Shaping a minibinder against a phage tape measure protein

A phenylalanine stood out at this site, carried on a loop near the start of the target chain, beside a largely hydrophobic helical surface. The target was a phage tail tape measure protein from Clostridioides difficile, possibly just one domain of it.

The target sequence was: MIVSGGTFKTLNVPLSEANALLGILANRGLKGSEAGNSLNSIMINLTSGAGQAGVAMKELGLSAFDSNGKFKGMANVLMELKEKTKDMTEEQRTMYLSMIGGKTQISTLQALLSGVGEEIGRAS

The starting design, a minibinder of 67 residues, was: SSEERRYAFYLSPLIVVLAKVKEYGDDEDKKEFDEIAALLEAGDFDSFAKKFKKFKKKMKKKVEAAQ

Predicted structure:
């Protein structure tokens, strides 16, 4: 997966996934520093293991790191989050997403989950 | 592992800068970003931190100049 918009050569897997997620946000009008800060906040929440985000991840049985301790990448963590919440009521899903995204990033998180699902045909 | 958490720690601010480079960076900025990212991937955290600090300042100025 090659970064669009310039002469980027090859990013490692986490950076190429981050670049794709930034593209999802750009399609929804969130660009530059604003998009980067929002994605960064969500990444911190997914990886910290602390606060409400840590509680939500634990209750969902999710980790940003695999059994070898390797970082899974943002896109993979988001797809797992989407899968774990797909059969929940809207109330339950919103509760977990607000715990992960915090008061300021729930809309960004929802946009990312919607966009990442489009790549795997999430019409069903 | 503590090394993978350290990698994720440095990756986080690199993502913020990537977003700035995509919107405001020229071709030379993008090449420099790729070089800095490669240092992080190689685990050369000392070289990464030094070059990244300077690069962050440059991109901050470009964002401010575009405002």
């Amino acid at each position: 997966m090659i970064v669009s918009g310039g002469t980027f050569k090859t990013l490692n897997v986490p950076l190429s996934e981050a670049n794709a997620l930034l593209g999802i946000l750009a399609n929804r009008g969130l660009k530059g520093s604003e998009a980067g800060n929002s994605l960064n906040s969500i990444m911190i929440n997914l990886t910290s293991g602390a606060g409400q985000a840590g509680v939500a991840m634990k209750e969902l049985g999710l980790s940003a790191f695999d059994s070898n301790g390797k970082f899974k990448g943002m896109a993979n963590v988001l797809m797992e989050l989407k899968e774990k919440t797909k059969d929940m009521t809207e109330e339950q899903r919103t509760m977990y997403l607000s715990m992960i995204g915090g008061k300021t990033q729930i809309s960004t998180l929802q946009a990312l989950l919607s966009g990442v699902g489009e790549e795997i045909g999430r019409a069903s | 592992s503590s090394e993978e958490r350290r990698y994720a720690f440095y990756l986080s601010p690199l993502i913020v800068v990537l977003a700035k480079v995509k919107e405001y960076g020229d071709d030379e900025d993008k090449k420099e970003f790729d070089e800095i990212a490669a240092l992080l991937e190689a685990g050369d955290f000392d070289s990464f931190a030094k070059k990244f600090k300077k690069f962050k300042k440059k991109m901050k100025k470009k964002v401010e100049a575009a405002q």

All structures and binding outcomes here came from computation, and none was measured.

At the start, the binder's first helix laid L11, L14, I15 and L18 along the target's helices. The phenylalanine, target F8, sat between the binder's first and second helices, surrounded by L18, V21, K22, K30, F33 and D34. At the opposite end, binder E4, R5 and A8 met the target loop bearing F65 and F71. Each round altered the best design so far, called the baseline.

Round one, Y7L/D27Y, scored about level with the starting design. In the first helix, binder Y7 had hydrogen-bonded to target N12, whereas leucine rested against T10. In the second, binder position 27 gave up its backbone hydrogen bond to target T7. The binder shifted, making some contacts and breaking others, which may have cancelled out. The baseline stayed unchanged.

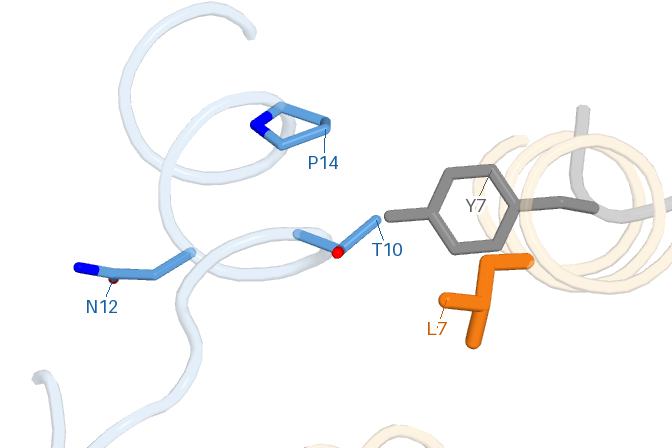
Y7L is shown near target T10, N12 and P14, with the old side chain gray, the new one orange and target residues blue. Each close-up shows one of several predicted models, with close polar atoms joined by dashes; some don't hold up in repeat predictions, and the text doesn't count them.

Round two tried E3D/V16P and gave a predicted gain. Binder position 3 had no lasting target contact with either side chain. Further along the first helix, V16 had leaned on target N40, and proline reached G36 as well. Proline usually strains a helix, but its compact ring may have suited the surface beside a glycine. The substitutions were not tested separately, and both entered the baseline.

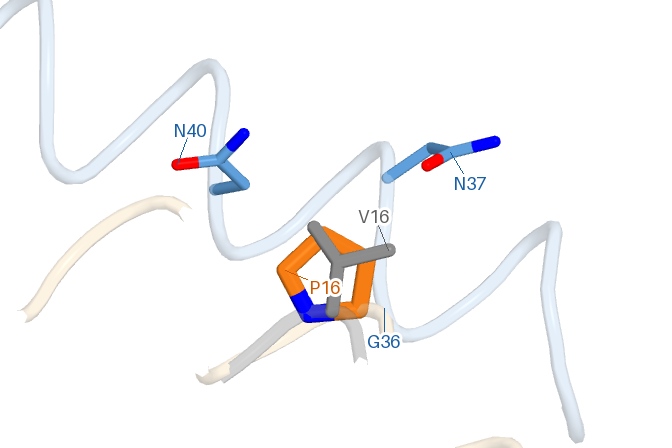
V16P is shown with target G36, N37 and N40.

Round three, R5V/A19F/K20R, brought a large predicted loss and was discarded. In the baseline's first helix, R5 lay against target F65, A19 against L22, and K20 just grazed S33. The altered binder could not be placed reliably, so there were no new contacts to read. Crowding by an aromatic ring at position 19 was one possible cause.

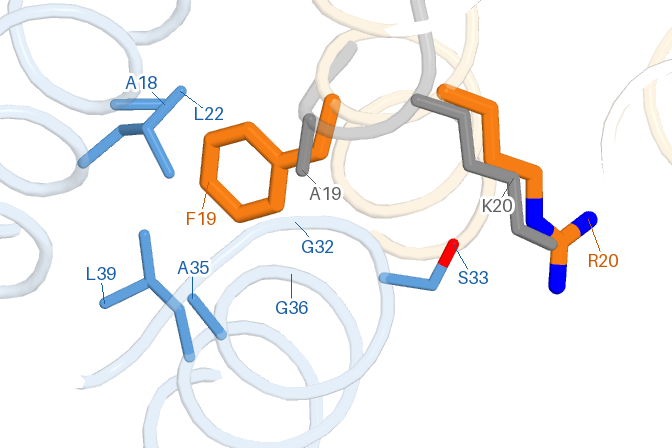
A19F and K20R appear beside target L22, G32, S33 and G36.

In round four, A19Y/K30R/D34N scored below the baseline and was also dropped. Beforehand, binder A19 had touched target L22, while K30 and D34 in the second helix both met F8. Again the new placement was uncertain. A second aromatic residue at position 19 added to the suspicion that room there was limited, though the other substitutions could have contributed.

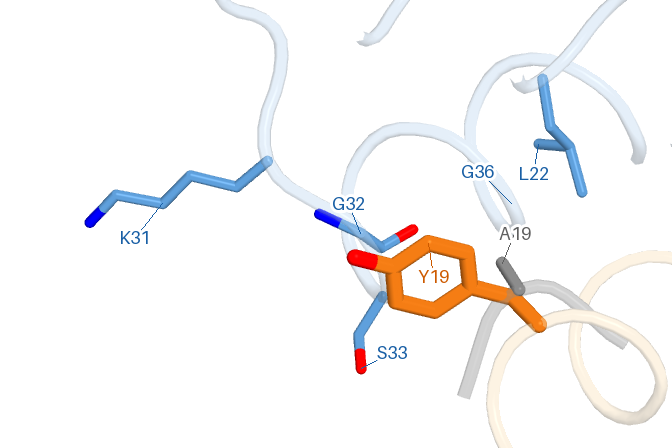
A19Y is drawn with target L22, K31, G32, S33 and G36.

Round five made the single substitution S12A, for a predicted gain that was carried forward. This first-helix serine had hydrogen-bonded to target N40 and touched M43. Alanine gave up the bond but nestled against N40, M43 and I44. Binder A8, F9 and I15 also picked up contacts, although K22 and E23 lost hydrogen bonds to the target backbone. A close nonpolar fit was apparently worth more here than the hydroxyl.

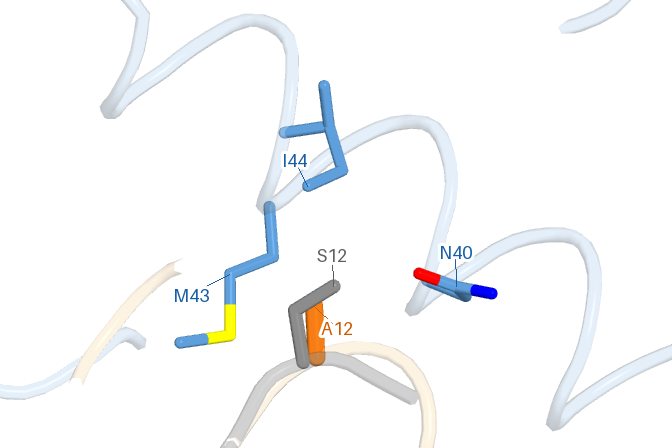
S12A is shown among target N40, M43 and I44.

With P13N/D34N, round six scored above the baseline and replaced it. Binder position 13 only brushed target N40 before and after. Binder D34 had contacted target F8 and hydrogen-bonded to the K9 backbone, while asparagine merely skimmed that loop. Elsewhere, the binder's A12 backbone gained a hydrogen bond to target N40, and Y7 lost its bond to N12. These contacts did not explain the gain, though removing a proline may have relaxed the first helix.

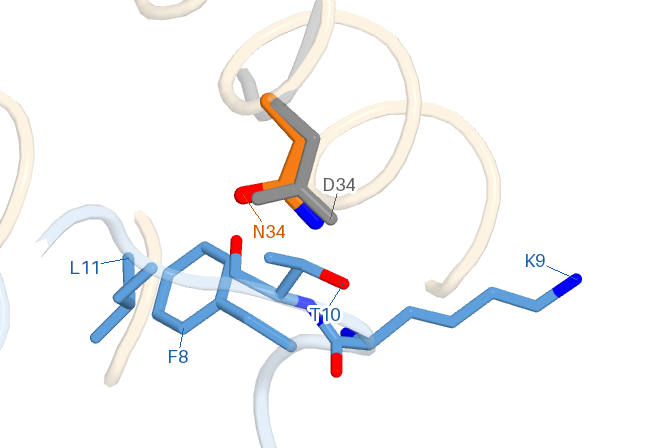
D34N appears alongside target F8, K9, T10 and L11.

Round seven tested K22L alone, and the result was a predicted loss. Near the end of the binder's first helix, lysine had rested on target F8 and hydrogen-bonded to N19. Leucine kept only the F8 contact. Lysine, which stayed, probably suited the spot because it offered both a hydrocarbon stem for the ring and a polar tip for the amide.

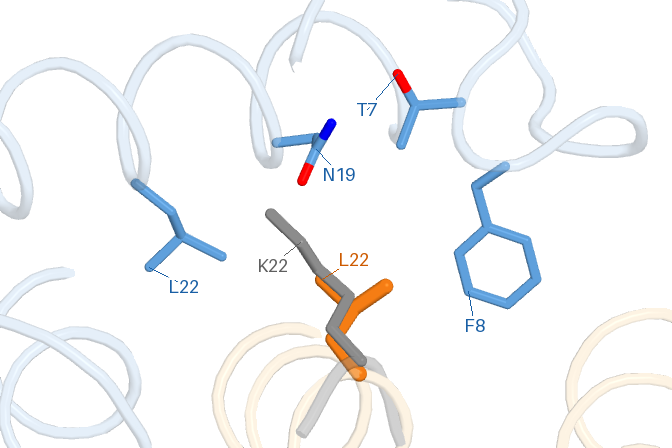
K22L is drawn near target T7, F8, N19 and L22.

A19S/K22E, in round eight, fell below the baseline and was set aside. Serine at binder position 19 made the same faint contacts as alanine, with target L22, G32 and G36. Glutamate at 22 stayed against target F8 but lost the hydrogen bond to N19. That echoed the leucine result and suggested the bond mattered, although the serine may have had its own cost.

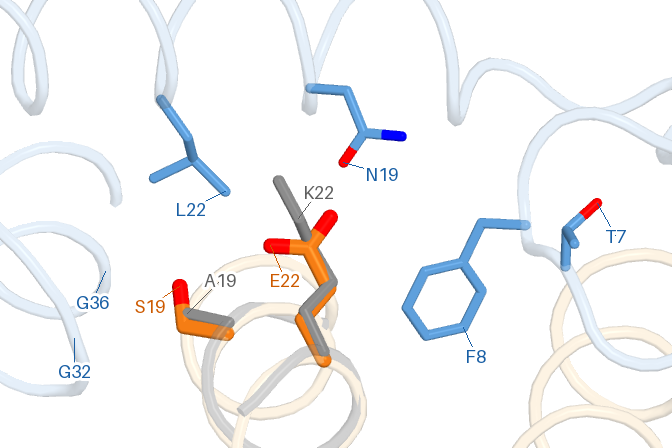
K22E and A19S are shown with target F8, N19, L22, G32 and G36.

Round nine introduced A12L/E23Y, a predicted loss that was not kept. Leucine at binder position 12 reached target M74 in addition to M43 and I44, but the backbone hydrogen bond to N40 disappeared. Tyrosine at 23 lay against target K31 and G32, where glutamate had hardly reached G32. The binder moved, and its Y7, F9 and I15 lost contact with target F71, I44 and A18, respectively. The added bulk may have unseated the helix.

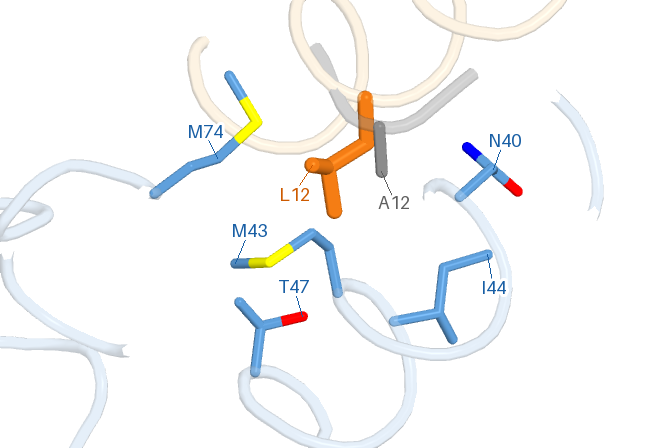
A12L appears with target N40, M43, I44, T47 and M74.

In round ten, L14M/K30E produced a predicted gain and became the baseline. Methionine in the binder's first helix met target L15 as leucine had, and glutamate in the second met F8 as lysine had. The unchanged contacts left the result unexplained. A more flexible side chain at 14 or a negative charge near target K9 might have helped.

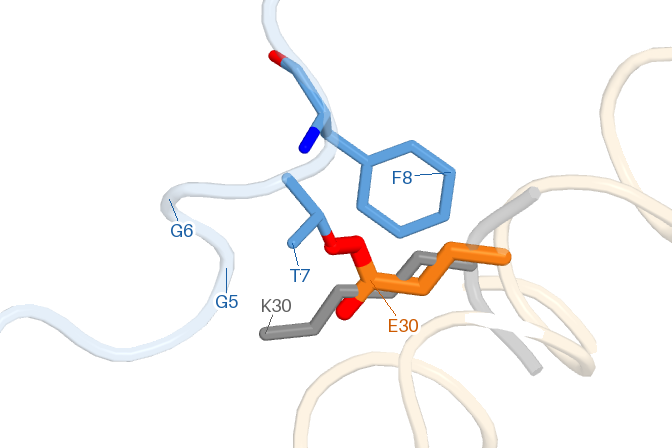
K30E is shown beside target G5, G6, T7 and F8.

Round eleven, A8P/N34G, scored far below the baseline and was rejected. Proline retained the alanine's contacts with target T47, F65 and F71, but a turn away, binder E4 lost F65, K70 and its hydrogen bond to the F71 backbone. Glycine at 34 let go of target F8 and only grazed T10. Both residues tend to destabilize helices, so either could have been responsible.

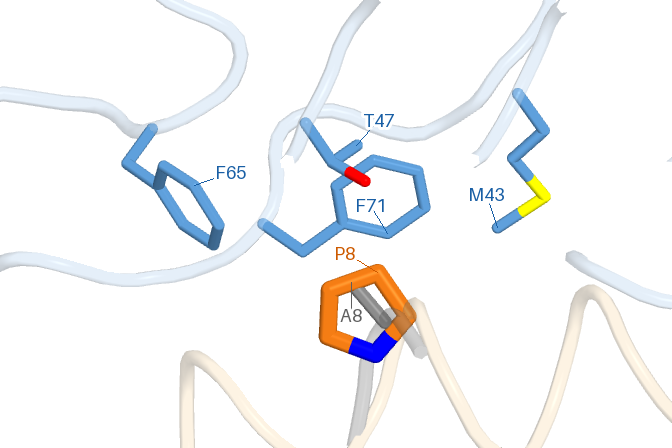
A8P is drawn among target M43, T47, F65 and F71.

Round twelve paired A12K/L18F, for another large predicted loss, and neither was retained. Binder A12 had sat against target M43, and L18 among F8, N19 and L22. No dependable arrangement emerged for the new complex. A long, charged side chain beside a methionine, or a rigid ring in the leucine's space, could plausibly have spoiled the fit.

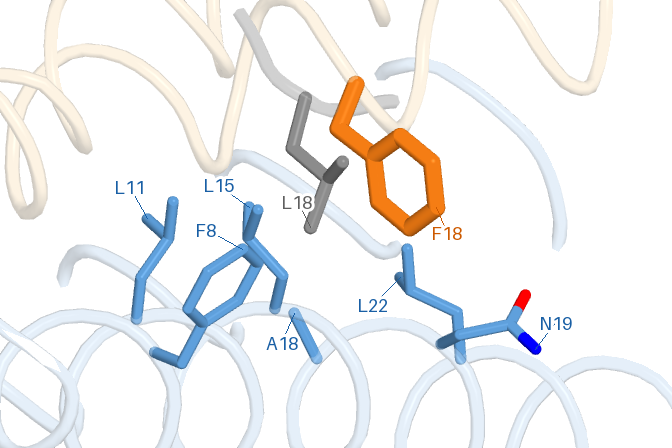
L18F is shown with target F8, L11, L15, A18, N19 and L22.

G43K/S47K/E64A followed in round thirteen and scored above the baseline, so all three were adopted. Binder position 43 lay in a loop, and 47 and 64 in the third helix. None held a target contact before or after, so the interface offered no explanation. An effect on the binder's own fold or overall charge was possible.

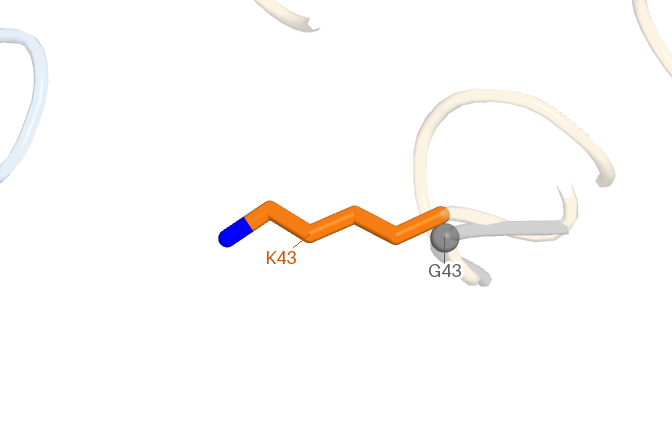
G43K is shown on the binder, with no target residue near enough to draw.

Round fourteen tried R5V/E41L and returned a predicted loss, leaving the baseline in place. Valine at binder position 5 still met target F65 but lacked the arginine's hydrogen bond to the T47 backbone. In the second helix, leucine at 41 settled against target N12 and P14, which glutamate had only brushed. The extra packing may not have repaid the missing bond.

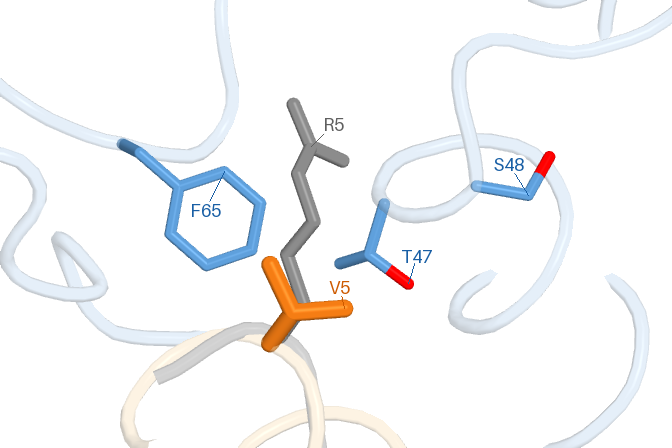
R5V appears near target T47, S48 and F65.

In round fifteen, L11E on its own scored far below the baseline and was discarded. The binder's leucine had occupied a hydrophobic patch formed by target P14, L15, F71 and M74. Glutamate held on to L15 alone, and further along the helix, binder L18 and V21 both lost target F8. A charge in this oily patch was probably costly to bury, and the disturbance seemed to spread along the interface.

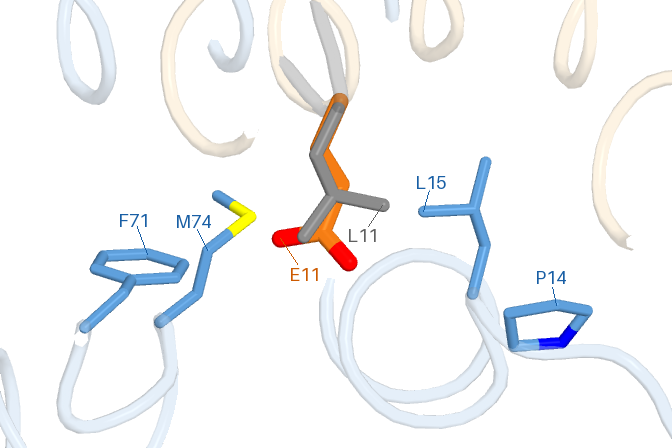
L11E is drawn with target P14, L15, F71 and M74.

Round sixteen, A19M/E30L, gave a predicted loss and was not adopted. Methionine at binder position 19 made fuller contact with target L22 and G32 than alanine had. Binder E30 by then both touched target F8 and hydrogen-bonded to the K9 backbone, and leucine did neither. Binder L18 and V21 also parted from F8. A looser hold on that loop was a likely cause, whichever substitution produced it.

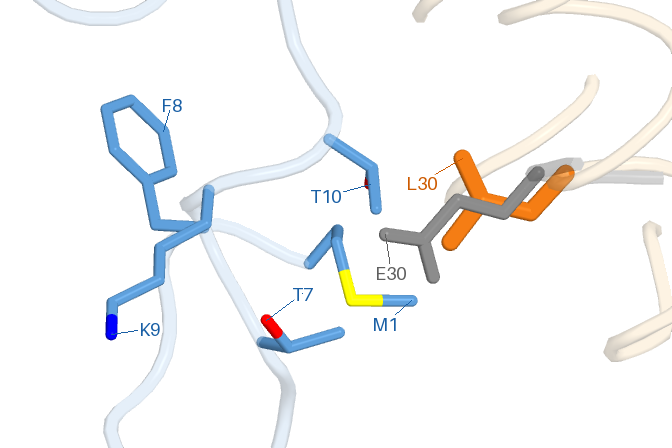
E30L is shown near target T7, F8, K9 and T10.

The best design overall was therefore the one from round thirteen. It scored far above the start, had a confidently predicted interface, and carried E3D/S12A/P13N/L14M/V16P/K30E/D34N/G43K/S47K/E64A.

Its sequence was: SSDERRYAFYLANMIPVLAKVKEYGDDEDEKEFNEIAALLEAKDFDKFAKKFKKFKKKMKKKVAAAQ

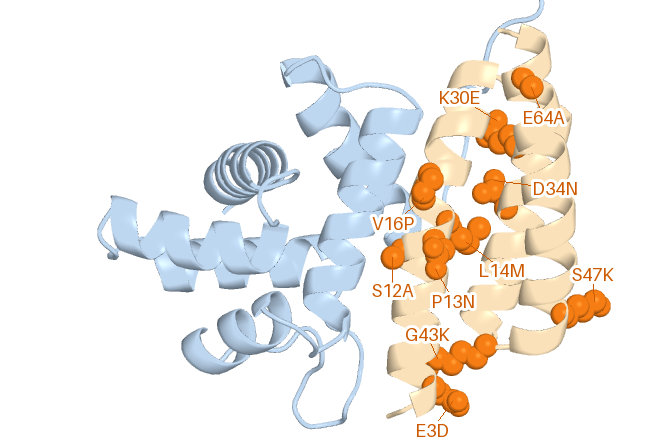
The whole final complex is shown with the target pale blue, the binder pale orange and side chains that differ from the start as orange spheres.

So what did this target want? The predictions favored a hydrophobic stripe along the binder's first helix, with L11 in the patch around target P14 and F71, supported by M14, I15 and L18. They favored alanine at binder position 12, near target M43 and I44, and accommodated proline at 16, opposite G36. The best design enclosed target F8 with binder L18, V21, K22, E30 and F33. Around that core, the predictions preferred side chains able both to pack and to hydrogen-bond: most clearly binder K22 with target N19, and more tentatively E4, R5 and E30 with the target backbone.

The clearest things to avoid, for predicted binding, were a negative charge at binder position 11 and the loss of lysine at 22. Larger residues at 12, 18 or 19, proline at 8 and glycine at 34 also deserved caution, although each was tested only alongside other substitutions.